# Edits to a helical minibinder against a YCII-related protein

The target was a YCII-related domain-containing protein from Sphingomonadales, and the sequence used may be a single domain of it.

Target sequence: MKKLFLAGLLCCSLEYLPASAQNTPPKQTAPSTPSAPVALRHLVVLNKQGPNFALASKHRTEMLAHRQIYLDLTKSGEIIASGLLGSSPRVGFVLFRTDVDEQAIRSRLNDDFAIRNGILELEFLYWDIQMGAVGRPDTDTQ

Starting binder, a minibinder of 90 residues: GLTMEDLEELLADEDATSEDIKAFVRKYRDPDELEIVVDFAEKYKDLVDPADLSRLHELFIELMFEDEEGFEEFADIFEKLFRRIRAASR

Folding the sequences together gives this model.
Amino acid sequence: MKKLFLAGLLCCSLEYLPASAQNTPPKQTAPSTPSAPVALRHLVVLNKQGPNFALASKHRTEMLAHRQIYLDLTKSGEIIASGLLGSSPRVGFVLFRTDVDEQAIRSRLNDDFAIRNGILELEFLYWDIQMGAVGRPDTDTQ
Amino acid sequence: GLTMEDLEELLADEDATSEDIKAFVRKYRDPDELEIVVDFAEKYKDLVDPADLSRLHELFIELMFEDEEGFEEFADIFEKLFRRIRAASR
């Protein structure tokens, strides 16, 4: 089973103890049956090597700050899963829940030394689920 | 700690085997020391496959975050790059 690589920065919260989604309490009231979410659409971010990727080795502090952005978003429950795609070079895959503030997310992710300096590059995509489901079980079911 | 000069001395050792090169790298687990390994590869980047150099950087970043699972691959990739550099330097 393959393990984490660069996008492991994005997946470090996957240590066998989920960070509990930061006590997000979206279900403190009895759920009225919500209207179906708009299209089950998820924002997806691909985190790719940039043209200056070789500079990452000289910017450990800034790469840790990059990682922390995604750790925080995972703890908040805005990121529901992340991992690596492909082989070489690997591409970081970041899946957001359906109801995030997309503009705020774009701004927060792009305000990052690694992105501003071309060490990494982001691609934002929409993923509309056709079949199946994704996500970790919410802690409120346990 | 590890220095660039240590790696240049290893490069000059025509008898160093693949296992010698990997054993050399395995002595160094501190990210600051492994950064020197990456710096050496960057110094000779024109002599190596850019895909292998990119992979070395990817693995170093994981090691920078103390995910040591990829360390053997890091050592293997470095040994591959190192042998290429040595062959081109003859």

The site lay largely on a helical stretch of the target that carried Phe53, Ala54, Ala56, Ser57, Lys58, Arg60, Met63, Leu64, His66 and Arg67. Strand residues Gln49 and Leu84, together with a loop running through Ser87, Ser88, Pro89 and Arg90, completed it. The surface thus mixed nonpolar side chains with hydrogen-bonding groups and several positive charges.

All structures and binding effects described here were predicted by a model, and experiments might show something different. Each round made one edit to the parent sequence, meaning the best design up to that point. The starting binder had no reliably predicted position on the target.

1. The first edit was Glu58→Ile, in the binder's fourth helix, which exchanged an acid for a branched hydrocarbon. With the parent's placement uncertain, no target partner could be assigned to the glutamate. Predicted binding was reduced. The variant had no dependable placement either, so no particular contact could be blamed, and the edit was dropped.

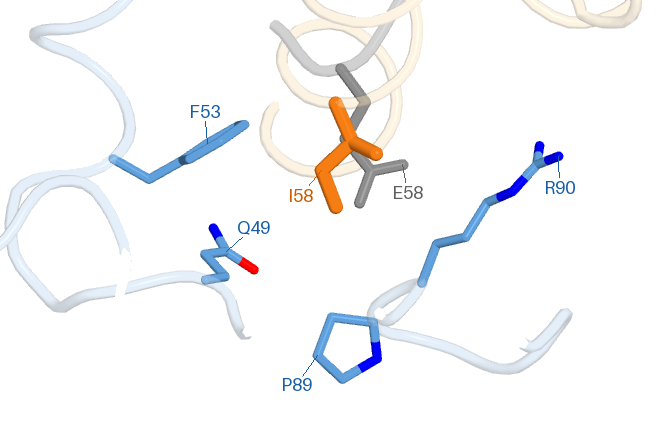
Glu58→Ile is shown near target Gln49, Phe53, Pro89 and Arg90, with the old side chain in gray, the new one in orange and target residues in blue. Dashes in these pictures mark polar contacts in a single prediction; some don't hold up in repeat predictions, and the text doesn't count them.

2. The same binder residue, still without a known partner, was next changed by Glu58→Leu. Predicted binding was essentially unchanged, and the binder's position remained unresolved. Leucine branches farther from the backbone than isoleucine and generally suits a helix better, which may explain the difference between the two. Neither nonpolar residue offered an advantage, and Glu58 stayed.

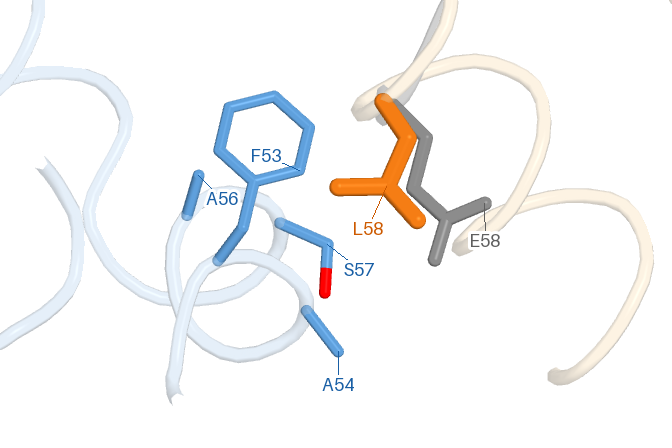
Glu58→Leu is shown with target Phe53, Ala54, Ala56 and Ser57.

3. Glu42→Lys reversed a charge in the binder's third helix, at a residue whose contacts could not yet be defined. The variant was expected to be a weaker binder and was set aside. It too lacked a settled position. Added positive charge might be unwelcome near a site rich in arginine and lysine, but there was no contact to support that reading.

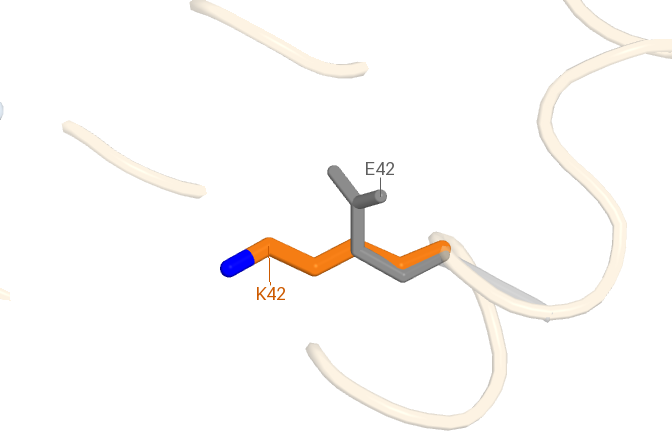
Glu42→Lys is shown on the binder, with no target residue near enough to be drawn.

4. In the fourth helix, Met64→Gln put a polar amide in place of a flexible, nonpolar side chain of similar length. The methionine had no established target neighbors at this stage. Computed binding went down, and Met64 was retained. The complex was still too uncertain to interpret, although the result was compatible with a need for nonpolar surface here.

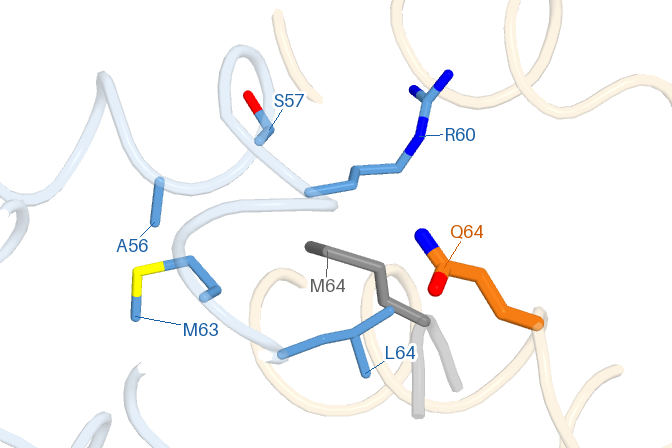
Met64→Gln is shown among target Ala56, Ser57, Arg60, Met63 and Leu64.

5. Ile61→Val shortened a fourth-helix side chain by one carbon, again at a position with no assignable contacts. Predicted binding was improved. The binder now took up a defined position, with Val61 resting against the ring of target Phe53. Valine kept the nonpolar character suited to an aromatic neighbor, and its smaller size may have let the helix seat more closely. This variant became the parent sequence.

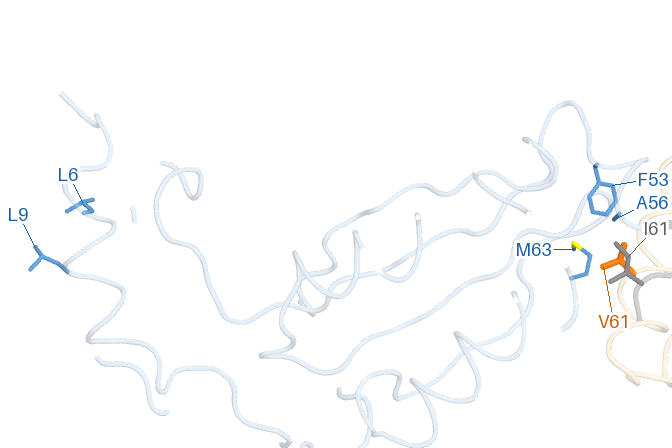
Ile61→Val is shown with nearby target residues, including Phe53, Ala56 and Met63.

6. In the new parent, binder Met64 lay against target Arg60 and Met63. The edit Met64→Asp, which introduced a short, charged side chain, was computed to be strongly unfavorable. The binder no longer had a dependable position on the target. Although an acid might seem a natural partner for Arg60, aspartate probably could not replace the nonpolar contact and would be costly to shield from water. This agreed with the earlier glutamine result, and methionine stayed.

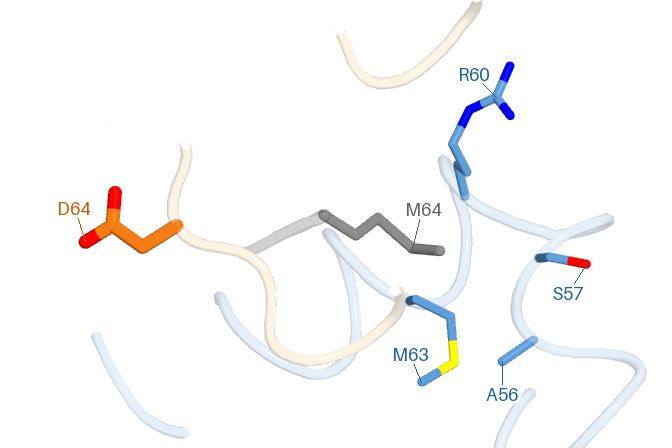
Met64→Asp is shown beside target Ala56, Ser57, Arg60 and Met63.

7. Binder Asp32, near the start of the third helix, formed a salt bridge with target Arg60. Asp32→Glu preserved the charge and added one methylene group. Computed binding fell sharply, and the model could no longer place the binder with confidence. The longer side chain may have put its carboxylate in the wrong position for the arginine, which would mean that reach mattered as well as charge. The parent sequence kept Asp32.

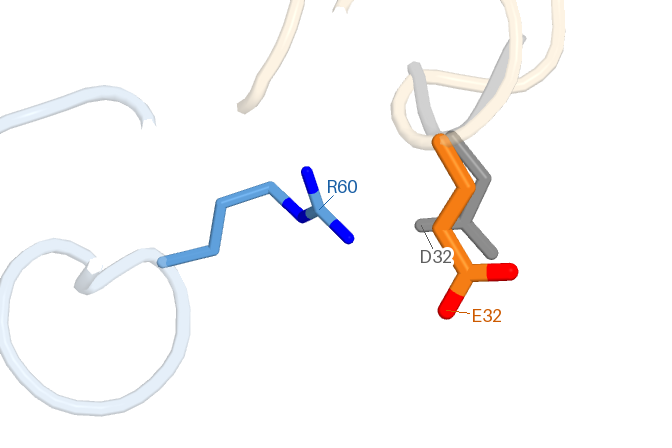
Asp32→Glu is shown with target Arg60.

8. Glu42→Lys was tried again, now in the parent carrying Val61, where the glutamate only grazed target Ala54. The edit was expected to hurt binding, as it had been before. The lysine brushed Ala54 and Ser57, and the binder shifted on the target. Such light contacts did not explain the loss, though a less favorable charge balance against the basic site remained plausible. The edit was not kept.

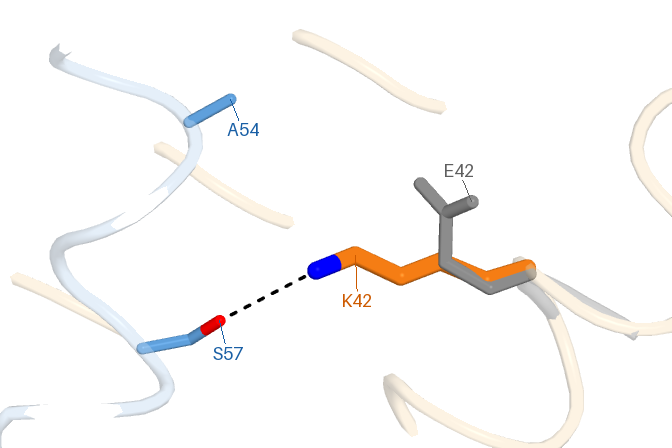
Glu42→Lys is shown with target Ala54 and Ser57.

9. Phe60→Leu replaced an aromatic ring in the binder's fourth helix, which leaned on target Ser57, with a smaller aliphatic group. Predicted binding was reduced. Leucine still met Ser57, but its neighbors changed: binder Glu58 gained contact with target Phe53 while losing its hydrogen bond to Ser88, and binder Met64 parted from target Met63. The ring may therefore have helped to set the lie of the whole helix, and it was retained.

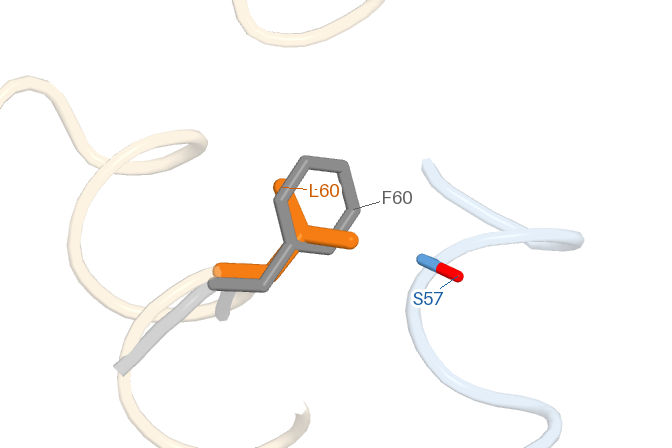
Phe60→Leu is shown next to target Ser57.

10. Binder Pro31, at the beginning of the third helix, made only glancing contact with target Arg60. With Pro31→Ile, the design was expected to be a much stronger binder. The isoleucine packed against Arg60, probably because it reached farther than the compact proline ring. Arginine has a hydrocarbon stem and a flat face that can both accept a nonpolar neighbor. Removing proline may also have eased the local backbone. Ile31 joined Val61 in the parent sequence.

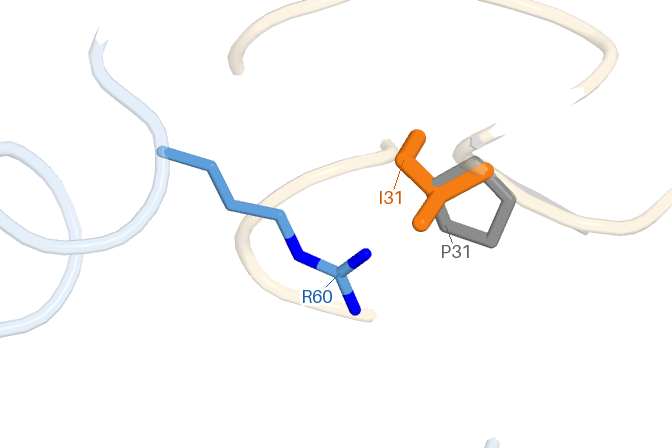
Pro31→Ile is shown with target Arg60.

11. His57→Gln altered a fourth-helix residue whose ring sat against target Phe53 and Ala54. Computed binding dropped steeply. The glutamine made only faint contact with target Ser57, and the binder adopted a different orientation. Glutamine can mimic some of histidine's hydrogen bonding, but it lacks the rigid aromatic ring, so the ring's fit against this patch was probably what mattered. His57 remained.

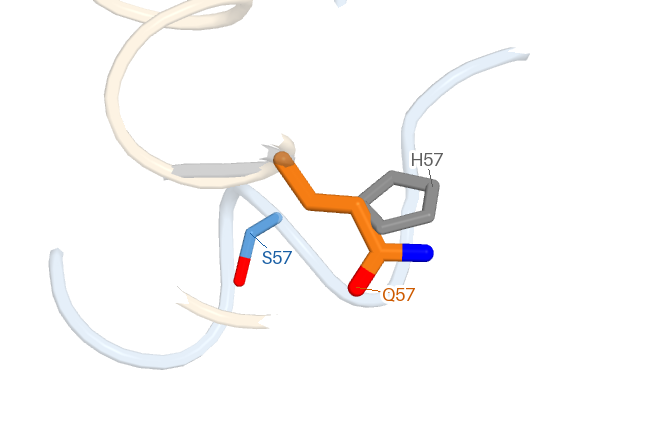
His57→Gln is shown with target Ser57.

12. Binder Ser54, early in the fourth helix, scarcely reached target Gln49. The edit Ser54→Asn was expected to help binding. Asparagine formed a hydrogen bond with Gln49, as might be anticipated for a longer side chain whose amide can both donate and accept. Binder Glu58 also gained a hydrogen bond to Gln49, and binder Met64 came against target Ser57. The benefit may thus have come from both the direct bond and a better seating of the helix. Asn54 was carried forward with Ile31 and Val61.

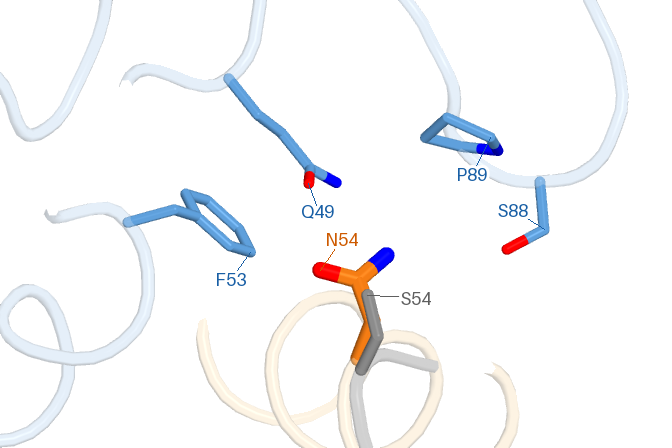
Ser54→Asn is shown with target Gln49, Phe53, Ser88 and Pro89.

13. Binder Met64 now contacted target Ser57, Arg60 and Met63, and Met64→Phe placed an aromatic ring there. Predicted binding was about the same. Phenylalanine kept those partners, while binder His57 gained a hydrogen bond to target Ser57 and binder Val61 moved from target Phe53 to Ala56. Taken with the glutamine and aspartate variants, this suggested that the position needed a sizable nonpolar side chain but allowed some latitude in shape. The parent kept its methionine.

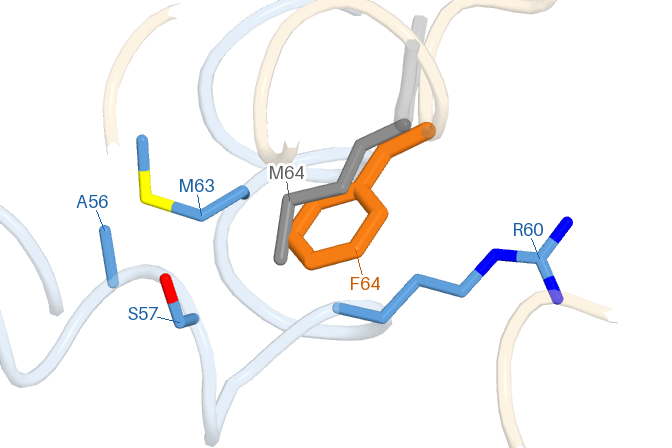
Met64→Phe is shown among target Ala56, Ser57, Arg60 and Met63.

14. Glu42→Asp shortened the binder's acidic side chain at the position that lightly touched target Ala54. Predicted binding was greatly reduced. The aspartate formed a salt bridge with target Arg60, but it did so in a different binding arrangement, which presumably gave up more than the ion pair supplied. Since lysine had also been unfavorable, charge alone could not account for the preference for glutamate. Aspartate's poorer fit within helices may have contributed. Glu42 was left in place.

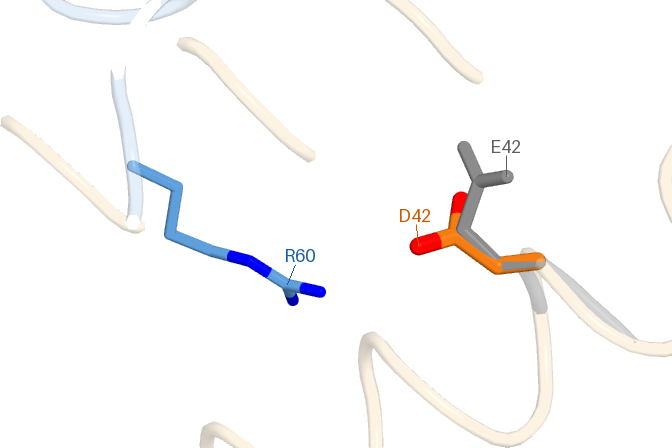
Glu42→Asp is shown with target Arg60.

15. Binder Phe65, farther along the fourth helix, spread its ring across target Met63, Leu64 and Arg67. Phe65→Val was computed to be highly unfavorable. Valine held no lasting contact with the target and was probably too short to cover this patch. Binder Met64 also lost contact with target Ser57. New packing of binder Glu58 on target Arg90, and of binder Phe60 on target Arg60, did not compensate, and the edit was discarded.

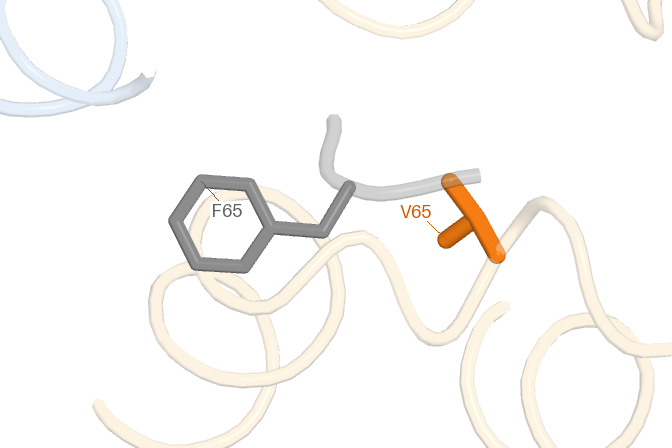
Phe65→Val is shown on the binder, with no target residue close enough to appear.

16. Ala23→Glu added bulk and charge to the binder's second helix, at a residue with no persistent target contact. The variant was expected to be a far weaker binder. The glutamate did not engage the target either, yet the binder shifted: its Glu58 left target Pro89, and its Glu62 lost a salt bridge with target Arg90. The effect appeared to be indirect, perhaps through the packing of the binder's own helices, though the contacts did not reveal the cause. Ala23 was retained.

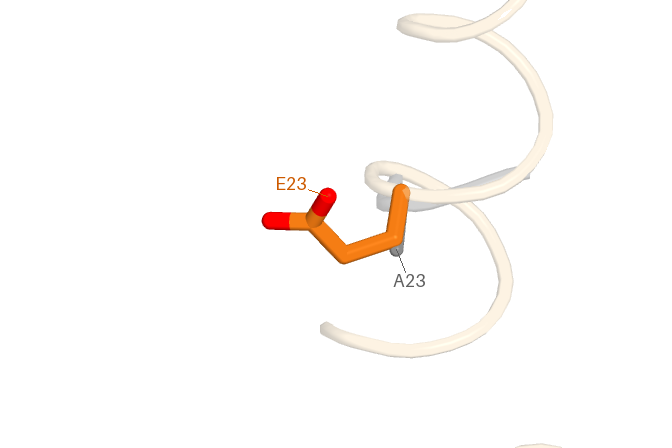
Ala23→Glu is shown on the binder, with no target residue within drawing range.

The best design was the one produced in round 12, carrying Pro31→Ile, Ser54→Asn and Ile61→Val. Its predicted binding was greatly improved over the start, and its interface was modelled with confidence.

Final binder sequence: GLTMEDLEELLADEDATSEDIKAFVRKYRDIDELEIVVDFAEKYKDLVDPADLNRLHELFVELMFEDEEGFEEFADIFEKLFRRIRAASR

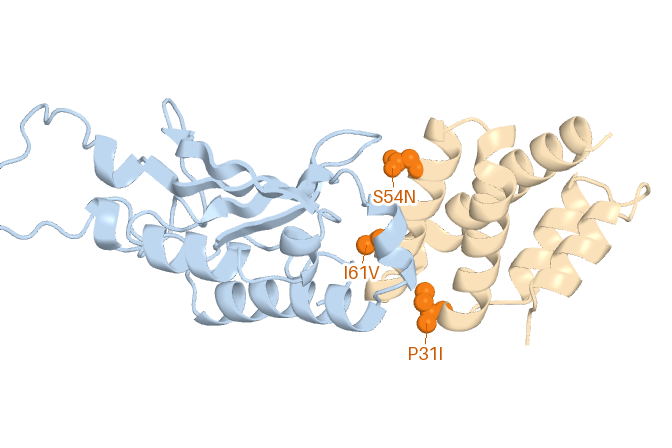
The whole final complex is shown with the target in pale blue, the binder in pale orange and the side chains that differ from the start as orange spheres.

Against this target, the predictions favored a binder whose fourth helix laid nonpolar and aromatic side chains along the target's helical surface. Binder His57 and the compact Val61 met target Phe53, and binder Phe60 rested on target Ser57. Position 64 suited methionine or phenylalanine against target Arg60 and Met63, while position 65 favored a large ring over target Met63, Leu64 and Arg67. From the third helix, Ile31 supplied further nonpolar contact with target Arg60.

Polar contacts surrounded this core. Binder Asn54 hydrogen-bonded to target Gln49, and binder Glu58 bonded to Gln49, Ser88 and the backbone of Arg90 while packing against Phe53 and Pro89. Binder Glu62 paired with target Arg90, and binder Glu35 and Asp39 with target Lys58, although these acids were never edited. Binder Arg55 lay near the like charge of target Arg90, a possible liability that also went untested.

The predictions disfavored polar residues at binder position 64 and the smaller replacements tried for the rings at 57, 60 and 65. They also favored leaving Asp32, Glu42 and Ala23 alone, since even a change of acid length or an edit away from the interface could unsettle the modelled complex.